Student: The target is a putative quinol monooxygenase from Hyphomicrobiales.

Target sequence: MSTVSPADGQAFVVIAQFQVKPGSLDAFLDAARDDAMHSLVDEPGCRQFDIIRPAGMDDTVIFYEVYDRREDFDAHLETPHLARFRKAFPALILEERPVLFSVRHYPLQRRMHT

Starting nanobody sequence: QVQLQESGGGLVQAGGSLRLSCAASGNTYAIYDVGWYRQAPGKEREFVAAIYLFGSTKYADSVKGRFTISRDNAKNTVYLQMNSLKPEDTAVYYCASLSNDYWGQGTQVTVSS

A model of the two together, with the target as the first chain:
Amino acid sequence: MSTVSPADGQAFVVIAQFQVKPGSLDAFLDAARDDAMHSLVDEPGCRQFDIIRPAGMDDTVIFYEVYDRREDFDAHLETPHLARFRKAFPALILEERPVLFSVRHYPLQRRMHT
Amino acid sequence: QVQLQESGGGLVQAGGSLRLSCAASGNTYAIYDVGWYRQAPGKEREFVAAIYLFGSTKYADSVKGRFTISRDNAKNTVYLQMNSLKPEDTAVYYCASLSNDYWGQGTQVTVSS
């Protein structure tokens, strides 16, 4: 068994999937957007946070999240915006699927600058 | 190398309680999506409970209201609190990382009448 460890320049990727309760999609997307927007604005290590609705899967939502490093995802877990999402979402979903921890093989990320 | 190790099994009278632990060694992230499964002699392994990265939980109908899954990230450990145990809960209990398909070695739970 192996643990995913990004090579130098590869971003760390988190893929999450939820099945949302019928009638709760708008509320779920509002909560998810709050988490995504604050992640992009307040977390220097969050490069991308996509909220994806797969075609043909009406109440399925996928998060595609990209961080500079694994430690930046660890920091995300401690944020107030994720805490707000964690409070809001359990009443809105039928299922949370196991997360896929991944590396972005391509493209490589650019170095961070101050 | 990541390993999961169950503990806390044993012999308990019906109506009693046990708390199982699933500790991950090596990789602190192995406990983010953890499921508990059990297998009684002569039966197929069955799902018991799961806890996911964002904190939602799922339970088999046979254990709802009696079992509670929880996670302590600082200790890199997932717990299964088992209350109101019945003889039908007798099995080997396994924890598994659902993201990476790691399995523990199992811990025996025996509930006597």

All structures and binding effects here are predicted, not measured.

Characterise the binding outcome of Y29F/F54S/Y102P in the binder, numbering each chain sequentially.

Tutor: Greatly impaired binding is predicted. In the starting design, binder F54 fills a hydrophobic pocket lined by target A16, F18, L82, F85 and F89, which serine would probably leave mostly empty. Binder Y29 and Y102 also touch the target, so the blame may be shared. The starting design remains the incumbent, the best so far and the base for the next variant.

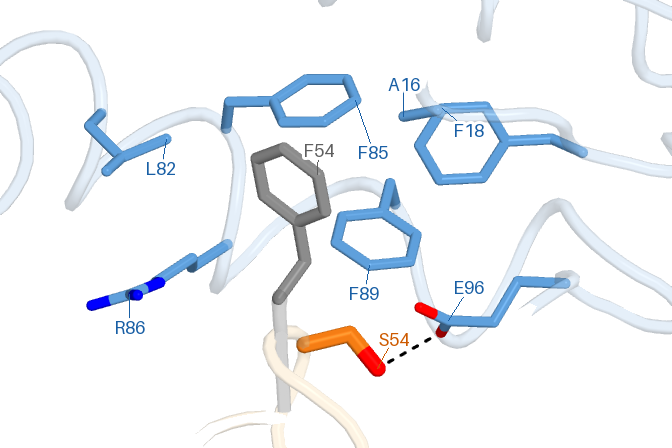
F54S among target F18, L82, F85 and F89, with the old side chain gray, the new one orange and target residues blue. Dashes in these pictures mark polar contacts in a single prediction; only those that persist from model to model count as bonds in the text.

Student: Would you expect Y29S/V34M/F54Y to loosen this binder's hold on the target?

Tutor: Yes, the predicted hold loosens, and no reliable pose emerges. Serine removes the ring resting on target R70, while tyrosine at binder position 54 would bring a hydroxyl into an oily pocket. Either could hurt. Binder V34 has no steady target contact to explain its role.

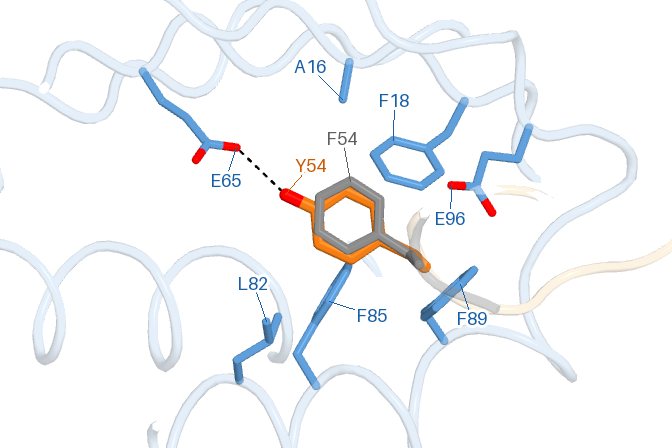
F54Y near target F18, E65, F85 and F89.

Student: Y32L/S99Y/D101E: keep or toss, binding-wise?

Tutor: Toss; predicted binding worsens sharply. Binder Y32 lies against target L77 and F101, and binder S99 hydrogen-bonds to the backbone of target V99. Leucine may cover less surface and tyrosine may crowd that bond, though the new geometry is uncertain. Binder D101 makes no consistent contact.

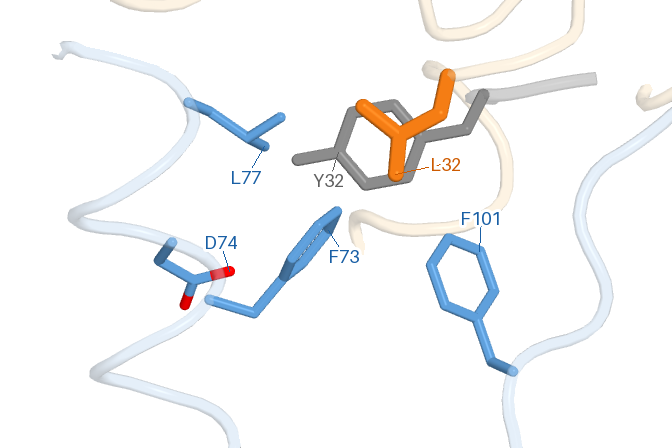
Y32L beside target F73, L77 and F101.

Student: Is N27D/L53F/S56A a neutral change as far as binding goes?

Tutor: No, it's predicted to be beneficial, and this variant becomes the incumbent. Where binder N27 only grazes target R70, D27 forms a salt bridge. Binder F53 keeps leucine's contacts with target F73 and V99 and also reaches L77 and F101, plausibly because a larger ring suits this hydrophobic patch. Binder A56 gives up a side-chain hydrogen bond to target E96 and contact with F89, but retains the backbone bond to E96. No single replacement can claim the gain.

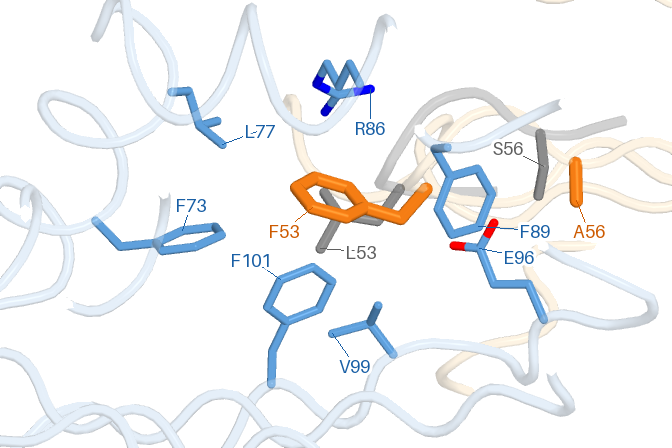
L53F/S56A with target F73, L77, E96, V99 and F101.

Student: How would binding shift if the binder took on Y52R/S99I?

Tutor: It would likely weaken a great deal. Binder Y52 lies along target E96, R97 and P98, where arginine would put a positive charge near both an acid and another arginine. Isoleucine has no hydroxyl to offer the backbone of target V99. With no dependable pose, both replacements remain suspects.

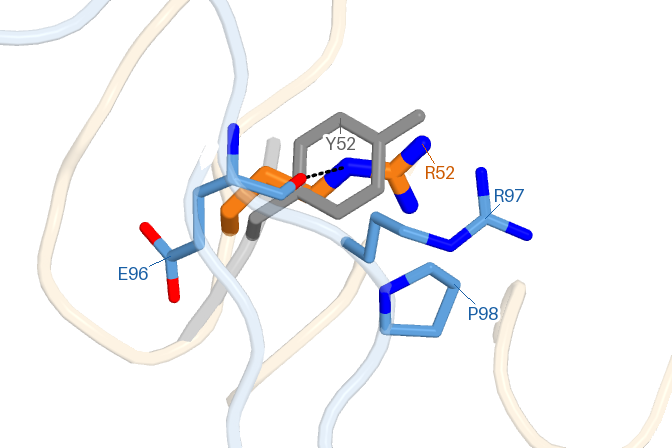
Y52R alongside target E96, R97 and P98.

Student: Characterise the binding outcome of V34T/Y52Q/F54M.

Tutor: Severely impaired binding, by prediction. The binder loses two aromatic rings, one over target P98 and one in the pocket, and the change at binder V34 might disturb the fold supporting the loops. The variant cannot be placed reliably, so contacts don't identify the cause.

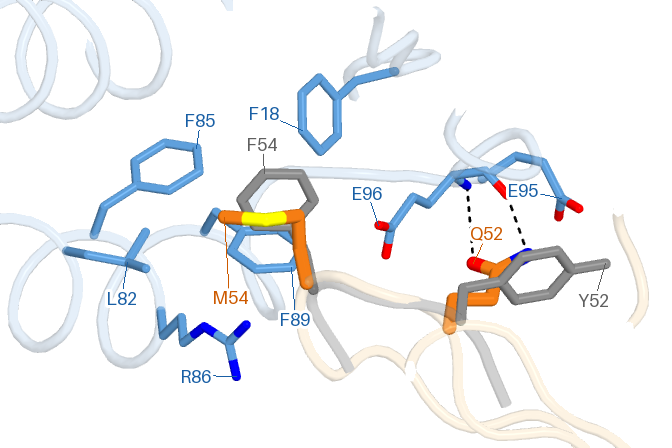
Y52Q/F54M near target F18, F85, F89 and E96.

Student: Would you expect D33S/F54M/G55P to loosen the hold?

Tutor: No, the modelled hold tightens, giving a new incumbent. Binder S33 still touches target P98 and bonds to the backbone of V99, but without aspartate's negative charge near target E96, which probably relieves repulsion. Binder M54 sits against target F18, F85, R86 and F89, losing A16 and L82 while gaining a backbone bond to R86 that binder F53 loses. Binder P55 gives up glycine's backbone bond to target E96, though it may stiffen the loop. Since F54M also appears in a losing variant, its company seems to matter.

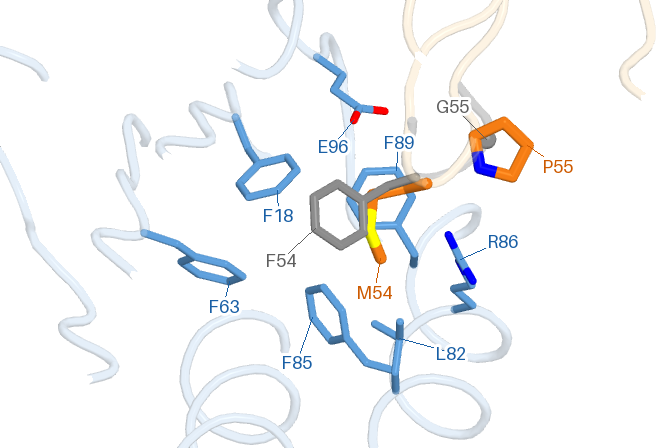
F54M/G55P with target F18, F85, R86, F89 and E96.

Student: T28I/Y32L/Y102M: keep or toss?

Tutor: Toss; computed binding worsens. Binder L32 still reaches target F101 but loses L77. Binder Y102 lies against target M1 and S2 and bonds to the S2 backbone, whereas methionine only brushes M1. Binder position 28 is marginal either way, so the lost tyrosine contacts are the likelier explanation.

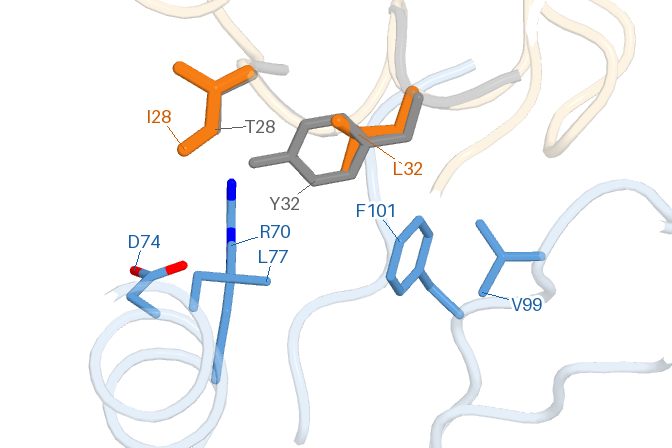
T28I/Y32L near target R70, D74, L77 and F101.

Student: Is Y29S/S33D/S99Q neutral for binding?

Tutor: No, it's predicted to be highly detrimental, with no settled pose. In the incumbent, Y29 nestles among target F12, R70, F73, D74 and F101, hydrogen-bonding to D74 and the R70 backbone. Serine is probably too short for that. Aspartate also restores a like charge near target E96, and glutamine may overshoot the backbone of target V99.

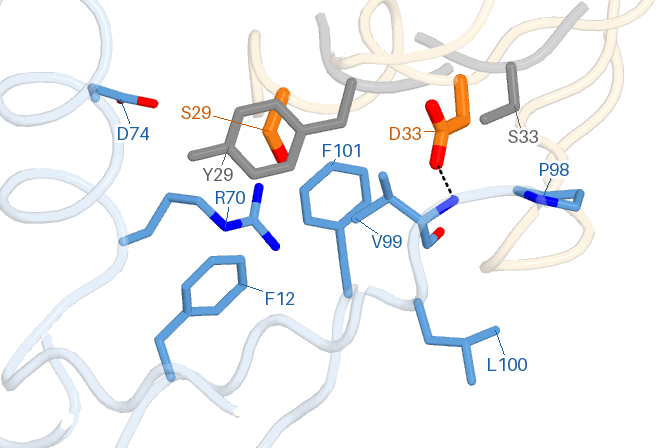
Y29S/S33D with target F12, R70, D74, P98 and V99.

Student: How would binding shift with D27H/P55R?

Tutor: It would probably weaken substantially. Histidine lacks the negative charge that pairs binder D27 with target R70. Binder P55 hardly meets the target, so any cost from arginine might come through loop shape or added charge.

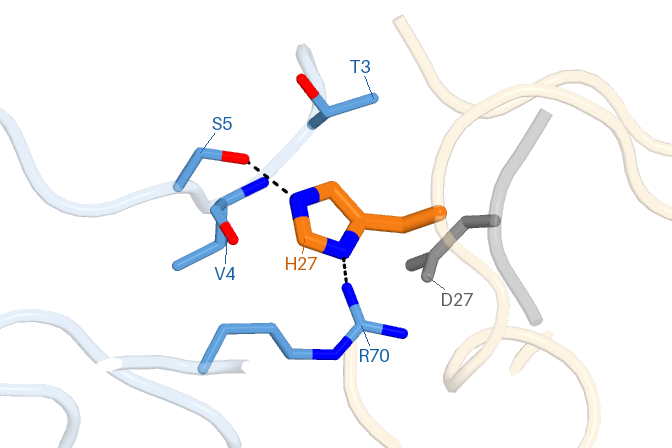
D27H beside target T3 and R70.

Student: Characterise the binding outcome of Y29Q/Y32S/L98R.

Tutor: Heavily impaired binding is expected. Both binder rings flanking target F101 give way to polar side chains, and a charged residue replaces the leucine against target P98. That plausibly strips away much of the hydrophobic contact, though the resulting arrangement is unclear.

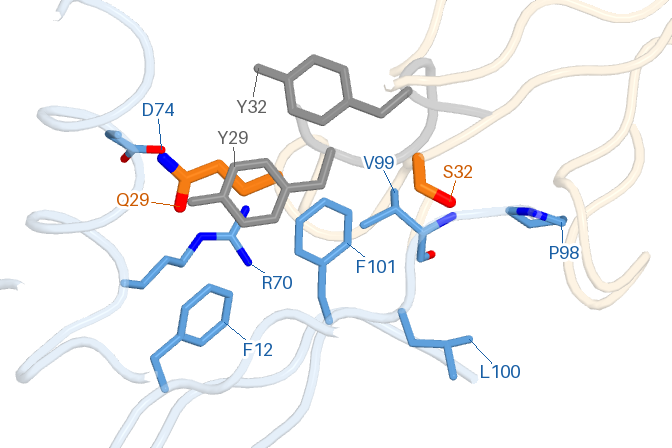
Y29Q/Y32S laid onto the earlier design's pose, near target F12, R70, D74 and F101.

Student: Would you expect D27N/S33D/M54F to loosen the hold?

Tutor: Yes, it's predicted to loosen greatly. All three replacements restore starting residues, removing the charge that pairs with target R70 and returning an acid near target E96. Phenylalanine fits the pocket in earlier designs, so I suspect the charges, although it might fit differently next to binder P55.

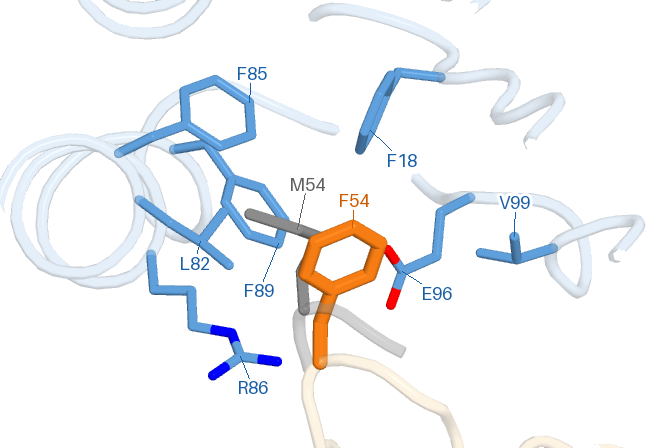
M54F among target F18, L82, F85 and F89.

Student: Y29S/Y32W/S99D: keep or toss?

Tutor: Toss; predicted binding is far worse, and no trustworthy pose appears. Serine again removes the broad contact surface of binder Y29. Tryptophan may be too bulky beside target L77 and F101, and aspartate cannot donate a hydrogen bond as serine's hydroxyl may to target V99.

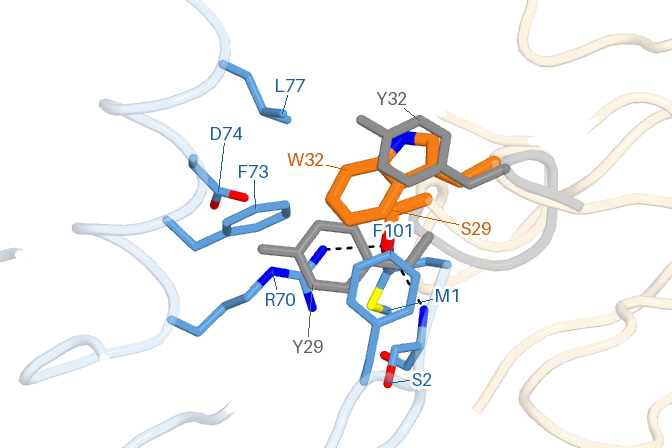
Y29S/Y32W with target R70, F73, D74, L77 and F101.

Student: Is T28W/Y52E/N100V a neutral change?

Tutor: No, it's computed to be strongly detrimental. Glutamate puts an acid where binder Y52 meets target E96, which could cause repulsion. Tryptophan adds bulk near target R70, and valine replaces an asparagine touching target M1. Their effects can't be separated.

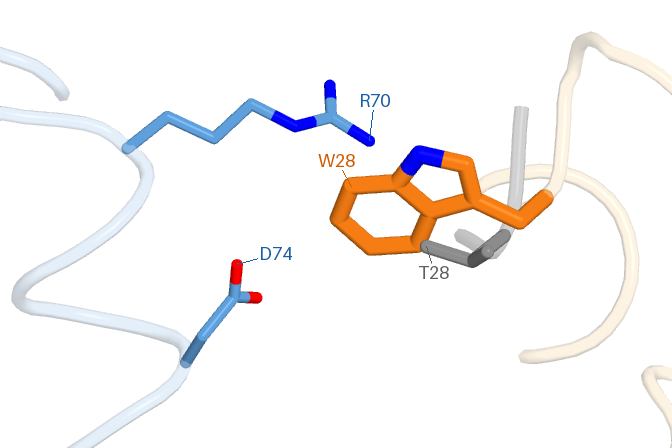
T28W laid onto the earlier design's pose, beside target R70 and D74.

Student: How would binding shift with D27E/F53I/M54L?

Tutor: It would likely weaken drastically, even though charge and hydrophobicity are conserved. Shape may be the issue: glutamate lengthens the reach toward target R70, isoleucine removes the ring against target F73 and L77, and branched leucine may fit the pocket less well than methionine.

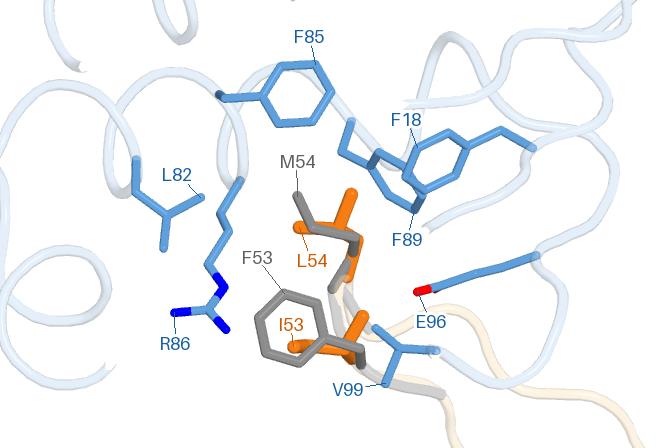
F53I/M54L laid onto the earlier design's pose, near target F18, F85, F89 and V99.

Student: Characterise the binding outcome of Y52Q/N100M.

Tutor: Improved binding is predicted, and this variant takes over as incumbent. Binder Q52 stays against target E96 and P98 but drops R97, while binder M100 loses asparagine's contact with target M1. Those contacts don't explain the gain. Y52Q and F54M now coexist, so their earlier poor showing may reflect V34T or the different background.

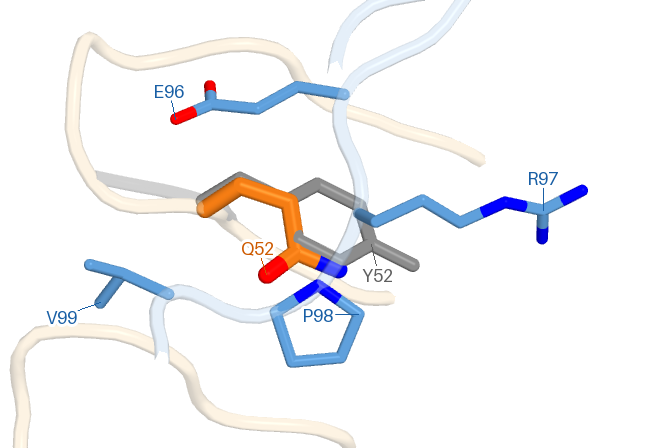
Y52Q alongside target E96, R97 and P98.

Student: Would you expect Y29W/Y32W/L98M to loosen the hold?

Tutor: Yes, the modelled hold is much looser. Tryptophans keep both sites aromatic, but may crowd each other around target F101, and binder position 29 loses the hydroxyl suited to target D74. Methionine also alters the side chain facing target P98. Without a credible pose, these are only inferences.

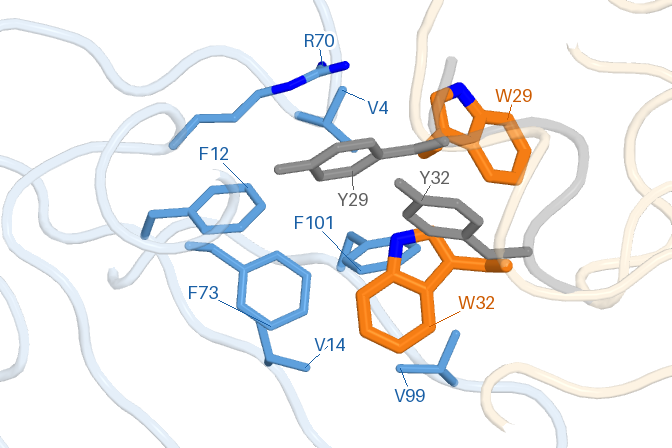
Y29W/Y32W laid onto the earlier design's pose, among target F12, R70, F73 and F101.

Student: D27N/F53L/M100N: keep or toss?

Tutor: Toss; predicted binding falls steeply, and the binder shifts position. Binder N27 loses the salt bridge to target R70. Binder Y29 lets go of target F73 and D74, while binder Y32 moves onto target R70 and F73. Binder L53 still covers the hydrophobic patch, and position 100 has no steady contact either way. The lost charge pair is a plausible cause, but isn't isolated.

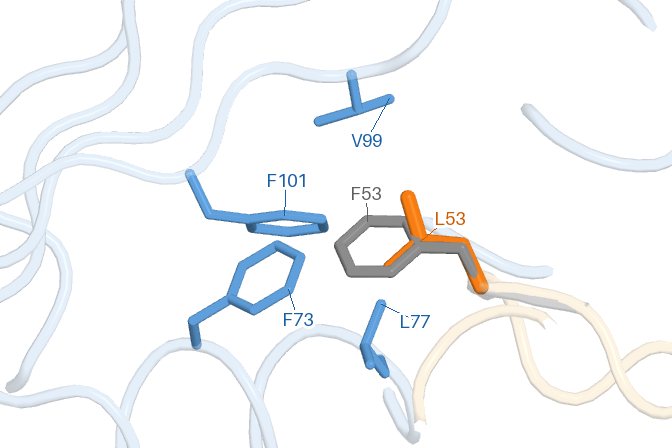
F53L with the old binder laid onto the new pose, near target F73, L77, V99 and F101.

Student: Is D27E/Q52I neutral as far as binding goes?

Tutor: No, it's predicted to be very detrimental, leaving the pose unresolved. Glutamate may be too long to reproduce the salt bridge with target R70, or branched isoleucine may sit poorly against target E96 and P98. Both variants carrying D27E fare badly, but neither tests it alone.

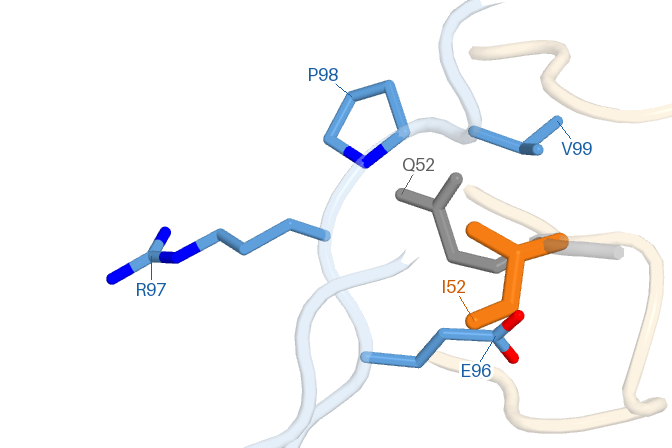
Q52I laid onto the earlier design's pose, beside target E96, R97 and P98.

Student: Which design is best overall?

Tutor: The incumbent, carrying N27D/D33S/Y52Q/L53F/F54M/G55P/S56A/N100M. Its predicted binding is far better than the starting design's, with moderate confidence in the modelled interface.

Final sequence: QVQLQESGGGLVQAGGSLRLSCAASGDTYAIYSVGWYRQAPGKEREFVAAIQFMPATKYADSVKGRFTISRDNAKNTVYLQMNSLKPEDTAVYYCASLSMDYWGQGTQVTVSS

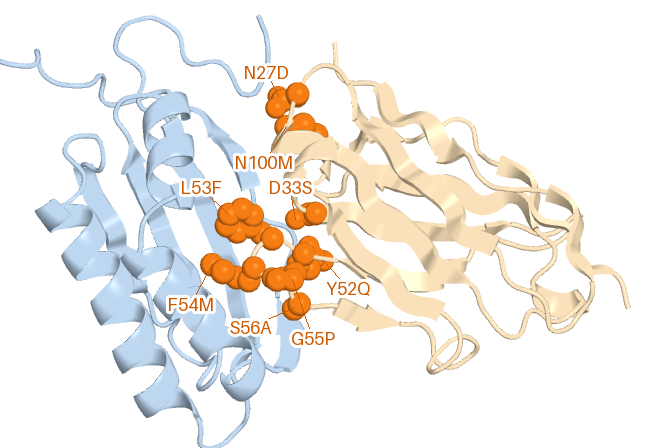
The whole final complex, with the target pale blue, the binder pale orange and side chains that differ from the start as orange spheres.

Student: What does this target want from a binder?

Tutor: In CDR1, the predictions favor aspartate at 27 to pair with target R70, tyrosine at 29 to lie among the target's aromatic rings and bond to its D74, and tyrosine at 32 to span target L77 and F101. In CDR2, they favor phenylalanine at 53 against target F73, L77 and V99, and a hydrophobic side chain at 54, here methionine followed by proline, for the pocket around target F18, F85 and F89. That loop's backbone bonds to target R86 and E96, while binder K58 pairs with target E95.

Along target E96 to V99, they favor uncharged binder residues: glutamine at 52, leucine at 98, and small serines at 33 and 99 that bond to the target backbone. They disfavor acids near target E96, polar groups in the pocket, replacing binder D27 or S99, and shrinking or enlarging binder Y29 and Y32. Every variant combines replacements, so each preference at a single position remains an inference.